Minibinder variants against bacterial orotate phosphoribosyltransferase

Target sequence: MDIEKLLKDLKVLQEGHFLLNSGLHSGYYFEKFRILENPDATSKLCKIVADHFREKRVEWVIGPTTGGIIIAFEVARQLGLHTGFAEERGGKRIVGRGFDIEGKRVLIVDDVTTTGKSLVETFDAVGVKHGEVVGVAVLIDRSVKALPFEHFSVYKKVVENFTPEQCPLCKTGVNLQKLGGA

Starting binder sequence: MSREEKIALLKRIIYEYQYKIVRAAEVKLGLESEYAAGPSETTRQLIRMTEREIAGLAQKKEAAKQILRRVQ

Structure prediction before any mutation:
């Protein structure tokens, strides 16, 4: 499967000349909700994660709220496992709701990562509940700095942003667009 | 201690180092957020100390992994 072509066809990954809310310019725009709203696309991408971890003796799949809930459910469904999530409560991310992960082998998943913050918090939350993290996976990896754990990415793309003065795309004649949200 | 028991112990030690690295990384993320909101030398020094802690834990984790490979 050509992952980048799929993401472009779905308008998840858009190539162009974009004005970001920061005032920076970018040649790419990511809209993850075009995945999350599409169960067929979500299932296809989650299959890659599920196949990668099928022989790793995973027992629970946990994702951070909110997109991670969807990814965790679908990966767990494909593997025949339990699913749950890590949510913020009182300023701290926790695995609550009575999800019984103590002593369990846990796969952490998420839809998109940029800084790794949600993944780090989820990893810690699983550890607080005495689960054993046996893997970390994401559908879209936009991280620049190394994460503090090994992880599997279905698709990795690092996008350079430019000041208007340094933007090479301003020289190409491609119109600058401003997209809402994201 | 049997070979199987040594392997299990080493895997637990490696996991415990990984968990400590994650704890330190969470602390570092909080310090980086604080620095972005109000840069100070105190916060920068705390970030550097946390980076050194993570590096030390990563070295210990790697050393334990090398021992595990030799036992297996």
């Amino acid at each position: 499967m050509d992952i980048e072509k799929l993401l472009k066809d779905l308008k998840v990954l858009q190539e162009g000349h974009f004005l970001l809310n920061s005032g920076l310019h970018s040649g790419y725009y990511f809209e993850k909700f075009r995945i999350l709203e599409n169960p067929d696309a979500t299932s296809k991408l989650c299959k890659i994660v599920a196949d990668h971890f099928r022989e790793k003796r995973v027992e629970w799949v946990i994702g951070p709220t909110t997109g991670g809930i969807i990814i965790a459910f679908e990966v767990a469904r494909q593997l025949g496992l339990h699913t749950g999530f890590a949510e913020e409560r009182g300023g701290k991310r926790i695995v609550g709701r009575g999800f019984d992960i103590e002593g369990k082998r846990v796969l952490i998943v998420d839809d998109v990562t940029t800084t790794g913050k949600s993944l780090v918090e989820t990893f810690d939350a699983v550890g607080v509940k005495h689960g054993e993290v046996v893997g970390v996976a994401v559908l879209i990896d936009r991280s620049v700095k190394a994460l503090p754990f090994e992880h599997f990415s279905v698709y990795k793309k690092v996008v350079e942003n430019f000041t208007p003065e340094q933007c090479p795309l301003c020289k190409t004649g491609v119109n600058l667009q401003k997209l809402g949200g994201a | 201690m049997s070979r199987e028991e040594k392997i299990a112990l080493l895997k637990r030690i490696i996991y415990e180092y990984q968990y400590k690295i994650v704890r330190a990384a969470e602390v570092k993320l909080g310090l980086e957020s604080e620095y972005a909101a109000g840069p100070s030398e105190t916060t920068r020094q705390l970030i550097r100390m946390t980076e050194r802690e993570i590096a030390g834990l990563a070295q210990k984790k790697e050393a334990a992994k090398q021992i595990l490979r030799r036992v297996q």

Every structure and outcome here is a computed prediction, not a laboratory measurement.

Trial 1. Q: In the starting design, our first reference, binder Arg23 on helix 1 forms a salt bridge with target Asp124 and lies near the like-charged target Lys92. Is the predicted effect of Arg23Tyr on affinity positive, negative, or null? A: Strongly negative, so the reference stays. The variant cannot be placed reliably on the target. The lost attraction to Asp124 probably outweighs any relief from repulsion by Lys92.

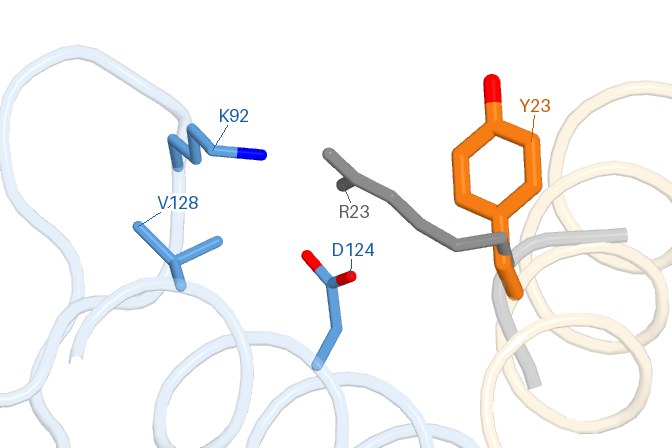
Arg23Tyr laid onto the reference pose, with the old side chain gray, the new one orange, and target Lys92, Asp124 and Val128 blue. Throughout, dashed lines are the polar contacts of just the one model drawn; the description keeps to bonds found in a majority of the models.

Trial 2. Q: Binder Lys65 on helix 2 pairs with Glu150 in a target loop. Is Lys65Arg a help, a hindrance, or neither for predicted binding? A: A hindrance, and it is not kept. No dependable bound arrangement emerges. Arginine retains the positive charge, so its larger, flatter tip may be responsible, though the contacts do not establish this.

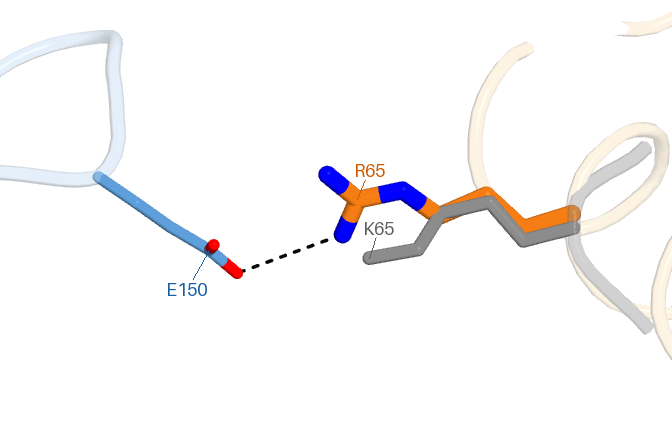
Lys65Arg, shown with target Glu150.

Trial 3. Q: Binder Arg23 pairs with target Asp124, while binder Glu32, farther along helix 1, has no steady partner. Which tag fits the predicted binding of Arg23Met+Glu32Arg: better, worse, or tie? A: Far worse, and neither mutation is kept. The binder's placement becomes uncertain. Losing the Asp124 salt bridge is again a plausible cause, but the two mutations cannot be judged separately.

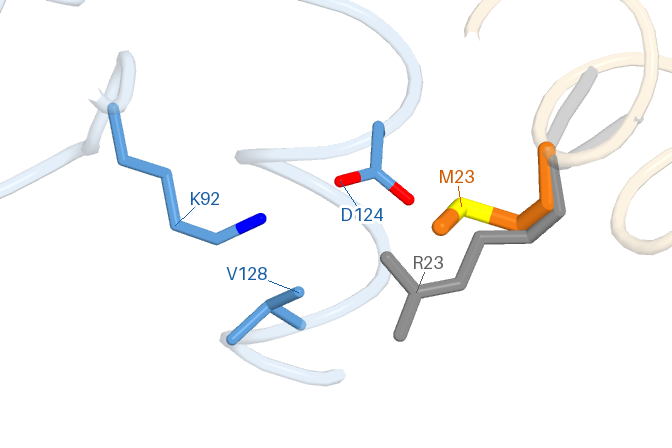
Arg23Met laid onto the reference pose, with target Lys92, Asp124 and Val128.

Trial 4. Q: On helix 1, binder Tyr19 hydrogen-bonds to target Asp124 and rests against target Gly127, while binder Ser33 makes no lasting contact. Is the interaction likely to be reinforced by Tyr19Leu+Ser33Glu? A: Yes, it is predicted to be greatly reinforced, and this variant becomes the reference. Leu19 meets target Phe123, and Glu33 forms a salt bridge with target Lys117. Binder Tyr15 also reaches Phe123, binder Val22 reaches target Phe149, and binder Glu32 pairs with target Lys145. Meanwhile binder Gln18 loses touch with Phe149, and binder Glu26 no longer rests on Asp124. Nonpolar packing and charge pairing may both contribute, so neither mutation gets sole credit.

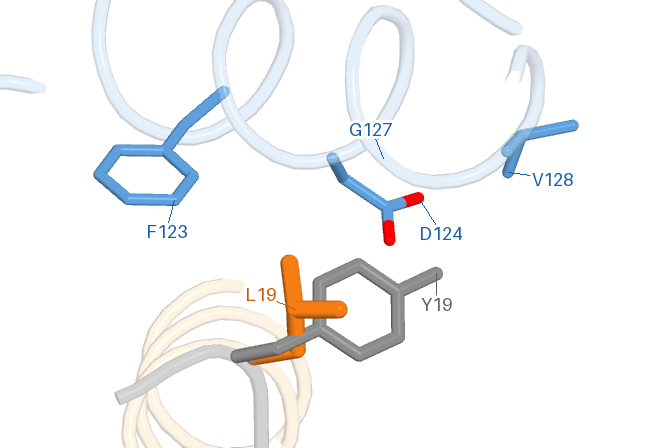
Tyr19Leu, shown with target Phe123, Asp124, Gly127 and Val128.

Trial 5. Q: Binder Glu33 now pairs with target Lys117. Is the computed effect of Glu33Arg on affinity positive, negative, or null? A: Strongly negative, so Glu33 stays. There is no trustworthy model of the bound variant. The likely reason is that reversing the charge removes a salt bridge and sets a positive side chain beside a positive lysine.

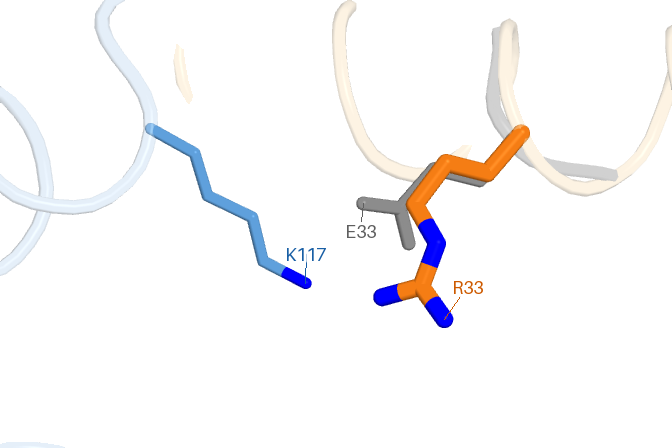
Glu33Arg laid onto the reference pose, with target Lys117.

Trial 6. Q: Binder Ile21 on helix 1 lies against Pro148 in a target loop. What is your verdict on Ile21Trp for predicted binding: a help, a hindrance, or neither? A: A large hindrance, so Ile21 stays. Trp21 still touches Pro148, and binder Val22 joins it. However, binder Tyr15 loses its packing against target Val133, and binder Lys28 comes near the like-charged target Lys145. The bulky ring seems to shift the fit elsewhere along the helix.

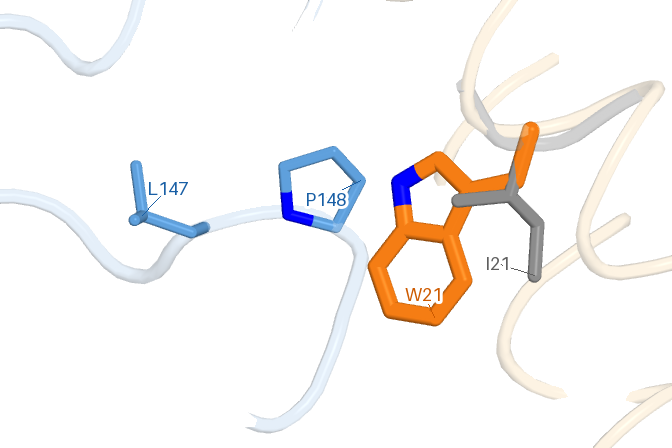
Ile21Trp, shown with target Leu147 and Pro148.

Trial 7. Q: On helix 1, binder Tyr15 touches target Phe123, Glu132 and Val133 and hydrogen-bonds to the target backbone at Gly131 and Val133. Binder Glu26 touches target Val120, near the acidic target Glu121 and Asp124. Is Tyr15Leu+Glu26Asn predicted to be better, worse, or a tie? A: Far worse, and the reference stands. Leu15 keeps only the Glu132 contact, Asn26 still touches Val120, and binder Gln18 regains target Phe149. The missing backbone hydrogen bonds may outweigh the reduced repulsion, though this pair does not isolate either effect.

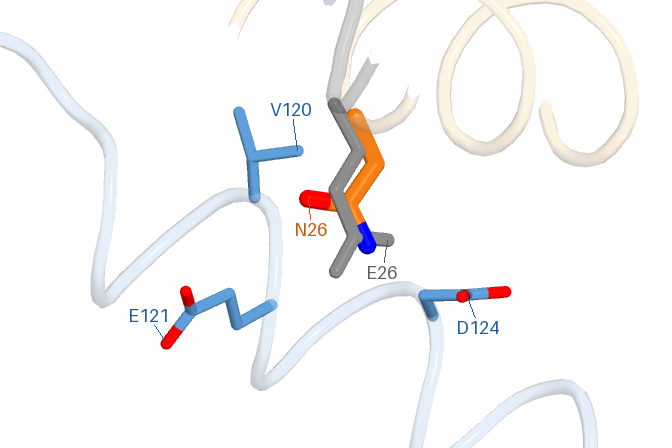
Glu26Asn, shown with target Val120, Glu121 and Asp124.

Trial 8. Q: Binder Glu32 forms a salt bridge with Lys145 in a target loop. Is Glu32Tyr expected to reinforce the interaction? A: No, it is expected to undermine it severely, and Glu32 stays. The variant finds no convincing position on the target. Tyrosine is bulky and uncharged, so it probably cannot replace a carboxylate as the lysine's partner.

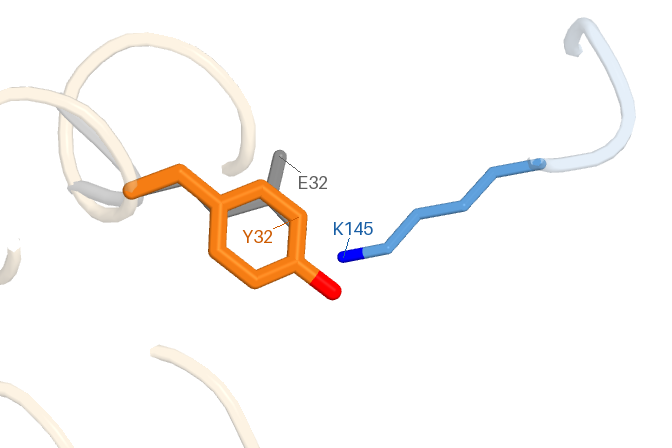
Glu32Tyr laid onto the reference pose, with target Lys145.

Trial 9. Q: Binder Val22 on helix 1 nestles among target Val120, Phe123, Asp124 and Phe149, and binder Glu32 pairs with target Lys145. Is the modelled effect of Val22Gly+Glu32Lys on affinity positive, negative, or null? A: Strongly negative, and both are dropped. The complex is too uncertain to show new contacts. Glycine removes a nonpolar side chain and tends to loosen helices, while lysine would face a like charge. Either change could explain the result.

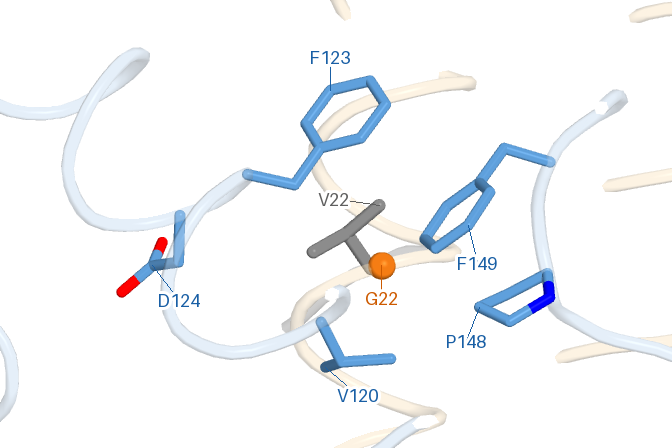
Val22Gly laid onto the reference pose, with target Val120, Phe123, Asp124, Pro148 and Phe149.

Trial 10. Q: Binder Leu29 on helix 1 leans on target Lys117 and Val120. Would you call Leu29Val a help, a hindrance, or neither for predicted binding? A: A large hindrance, so Leu29 stays. The binder no longer docks with any certainty. Valine is shorter and less suited to helices than leucine, so it may fail to reach those partners or may unsettle the helix.

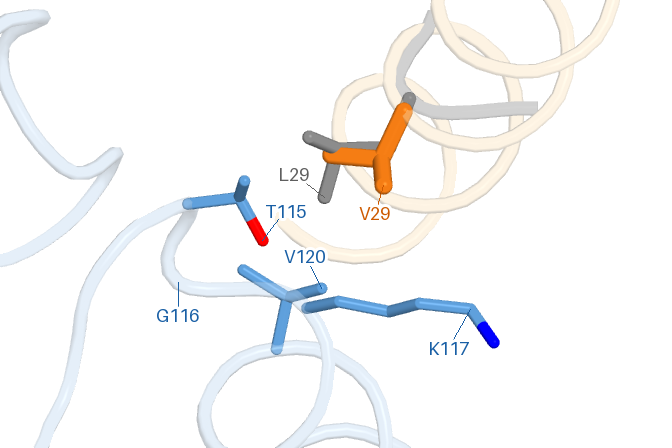
Leu29Val, shown with target Thr115, Gly116, Lys117 and Val120.

Trial 11. Q: Binder Lys28 on helix 1 has no consistent contact with the target. How would you tag the prediction for Lys28Leu: better, worse, or tie? A: Better, and the variant becomes the reference. Leu28 only grazes target Lys145, and binder Gln18 regains its contact with target Phe149. With so little direct contact, the gain may come from removing a positive charge near Lys145.

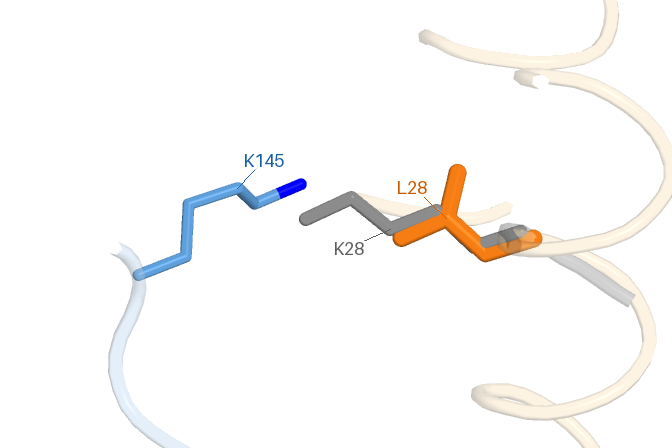
Lys28Leu, shown with target Lys145.

Trial 12. Q: Binder Thr43 on helix 2 sits away from the target. Is the modelled interaction likely to be reinforced by Thr43Val? A: No, it is likely left about as is, and the reference keeps Thr43. Val43 also lacks a target partner. The salt bridge between binder Lys65 and target Glu150 disappears, which suggests that this pairing is not essential here.

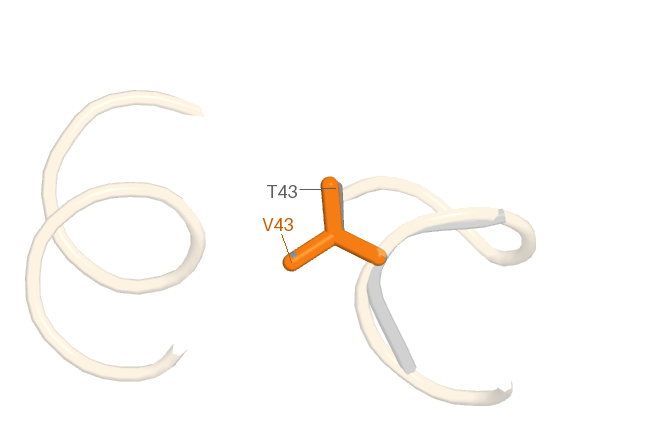
Thr43Val, with no target residue close enough to draw.

Trial 13. Q: Binder Gln18 on helix 1 lies against target Phe123 and Phe149 and hydrogen-bonds to the backbone of target Pro148. Is the predicted effect of Gln18Arg on affinity positive, negative, or null? A: Strongly negative, so Gln18 stays. No reliable bound structure results. A neutral amide seems to suit this aromatic niche, where arginine would bring extra length and a charge that is costly to bury.

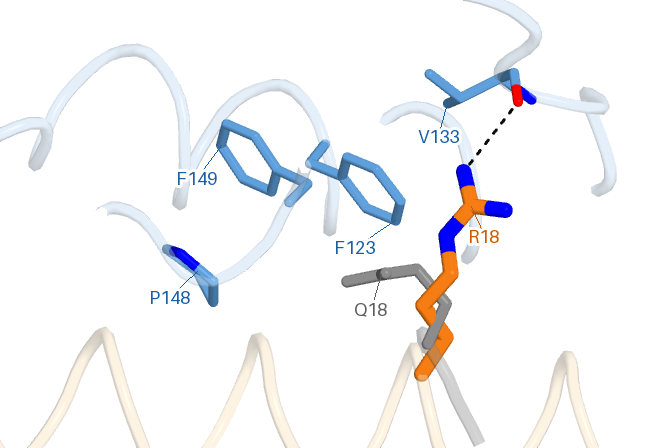
Gln18Arg, shown with target Phe123, Val133, Pro148 and Phe149.

Trial 14. Q: Binder Ala55 on helix 2 has no regular partner on the target. Is Ala55Glu a help, a hindrance, or neither for computed binding? A: Neither, really, and the reference is unchanged. Glu55 gains no contact, so the added charge is probably too distant to matter.

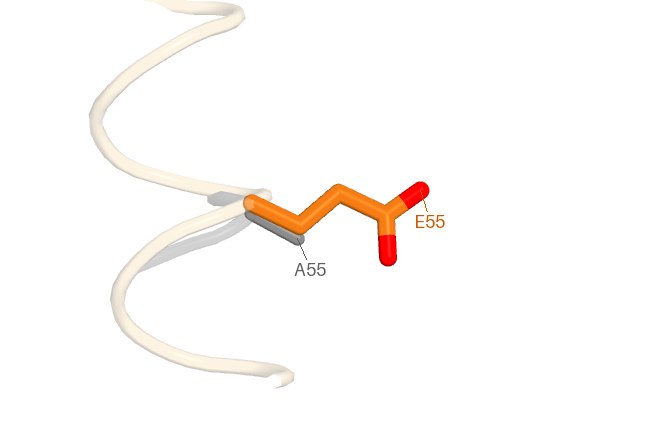
Ala55Glu, with no target residue near enough to show.

Trial 15. Q: Binder Tyr15 contacts target Phe123, Glu132 and Val133, with hydrogen bonds to the target backbone at Gly131 and Val133. Does the prediction for Tyr15Phe come out better, worse, or tied? A: Far worse, so Tyr15 stays. Phe15 touches only Phe123. Because the mutation removes just the hydroxyl, that group's hydrogen bonds appear to anchor the binder to the target loop. This also fits the result with Leu15 in trial 7.

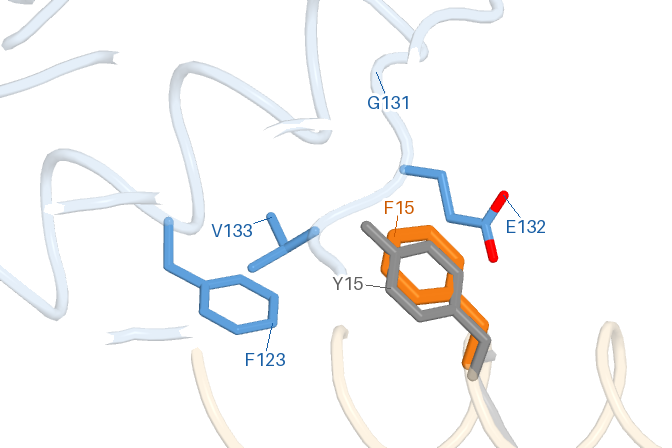
Tyr15Phe, shown with target Phe123, Gly131, Glu132 and Val133.

Trial 16. Q: Binder Glu26 touches target Val120 and Glu121, with its charge close to those of target Glu121 and Asp124. Is the interaction likely to be reinforced by Glu26Lys? A: Yes, it is predicted to be reinforced, and the variant becomes the reference. Lys26 lies along Val120 and Asp124 and forms a salt bridge with Asp124. It probably helps by turning repulsion into attraction while its carbon chain preserves the nonpolar contact.

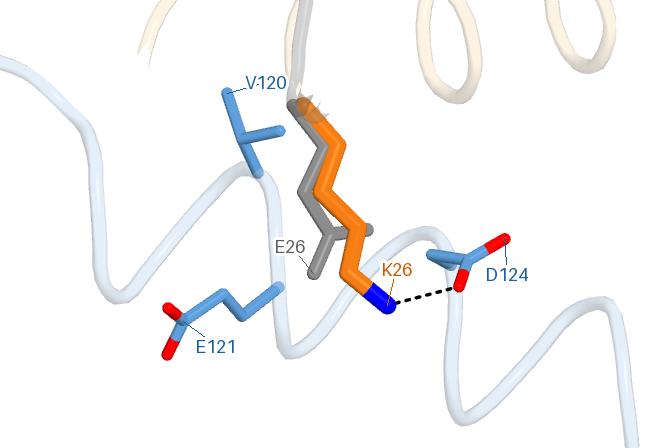
Glu26Lys, shown with target Val120, Glu121 and Asp124.

Trial 17. Q: Binder Arg12 on helix 1 makes no sustained contact with the target. Is the expected effect of Arg12Lys on affinity positive, negative, or null? A: Essentially null, and Arg12 stays. Lys12 finds no partner either. Exchanging one positive side chain for another outside the interface presumably changes little.

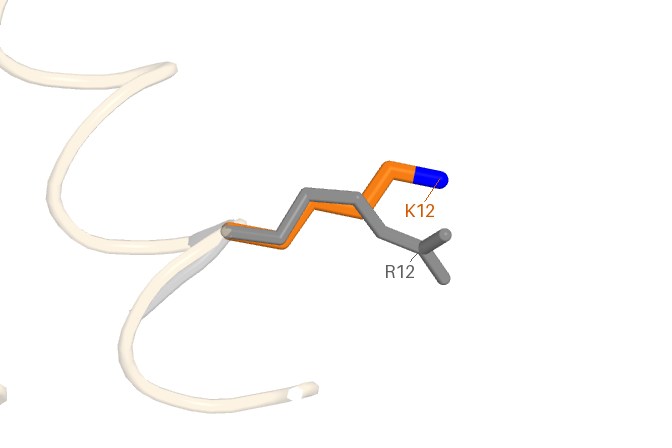
Arg12Lys, with no target residue close enough to draw.

Trial 18. Q: Binder Val22 fits among target Val120, Phe123, Asp124 and Phe149, while binder Lys26 touches Val120 and pairs with Asp124. What is your verdict on Val22Leu+Lys26Ala for predicted binding: a help, a hindrance, or neither? A: A large hindrance, and neither is kept. How the variant would sit on the target is unclear. Leucine may crowd a space that suits valine, and alanine gives up the salt bridge, but their shares of the loss are unknown.

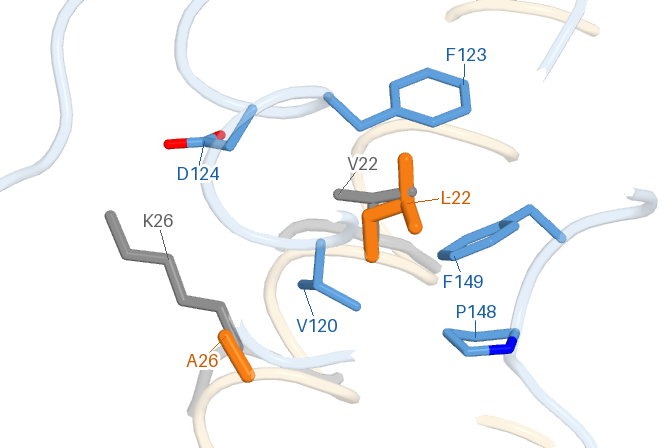
Val22Leu+Lys26Ala, shown with target Val120, Phe123, Asp124, Pro148 and Phe149.

The best design overall carries Tyr19Leu+Glu26Lys+Lys28Leu+Ser33Glu. It is predicted to bind far better than the starting design, and its interface is modelled with confidence.

Final binder sequence: MSREEKIALLKRIIYEYQLKIVRAAKVLLGLEEEYAAGPSETTRQLIRMTEREIAGLAQKKEAAKQILRRVQ

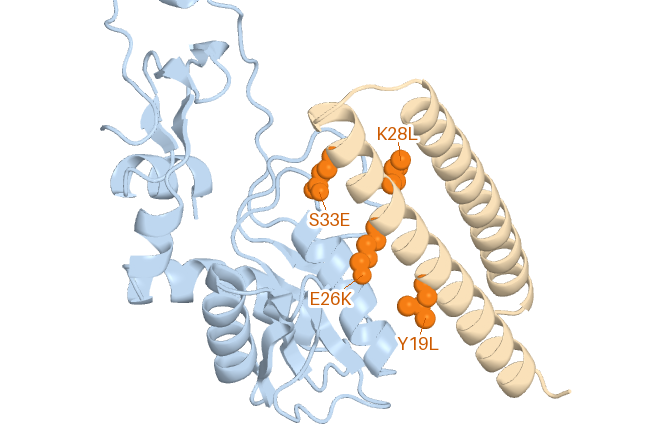
The whole final complex, with the target pale blue, the binder pale orange, and the side chains that differ from the start as orange spheres.

Against this target, the predictions favor a binder helix with a closely fitted, mostly nonpolar face. Binder Leu19 meets target Phe123, and binder Val22 sits among target Val120, Phe123 and Phe149. Binder Ile21 and Ala25 cover target Pro148, while binder Leu29 reaches target Lys117 and Val120. Polar groups tie this face to the target's loop backbone: the hydroxyl of binder Tyr15 at Gly131 and Val133, and the neutral amide of binder Gln18 at Pro148.

Around that face, the predictions favor complementary charges. Binder Arg23 and Lys26 pair with target Asp124, while binder Glu32 and Glu33 pair with target Lys145 and Lys117, respectively. Leucine is preferred to lysine at binder position 28, and lysine to arginine at position 65, opposite target Glu150.

The predictions argue against removing the hydroxyl at binder position 15, putting arginine at 18, adding a bulky ring at 21, shortening the side chain at 29, or losing the matched charges on helix 1. Valine is the safest choice at 22, although its replacements appear only alongside other mutations. The changes tried at binder positions 12, 43 and 55, outside the interface, make little predicted difference.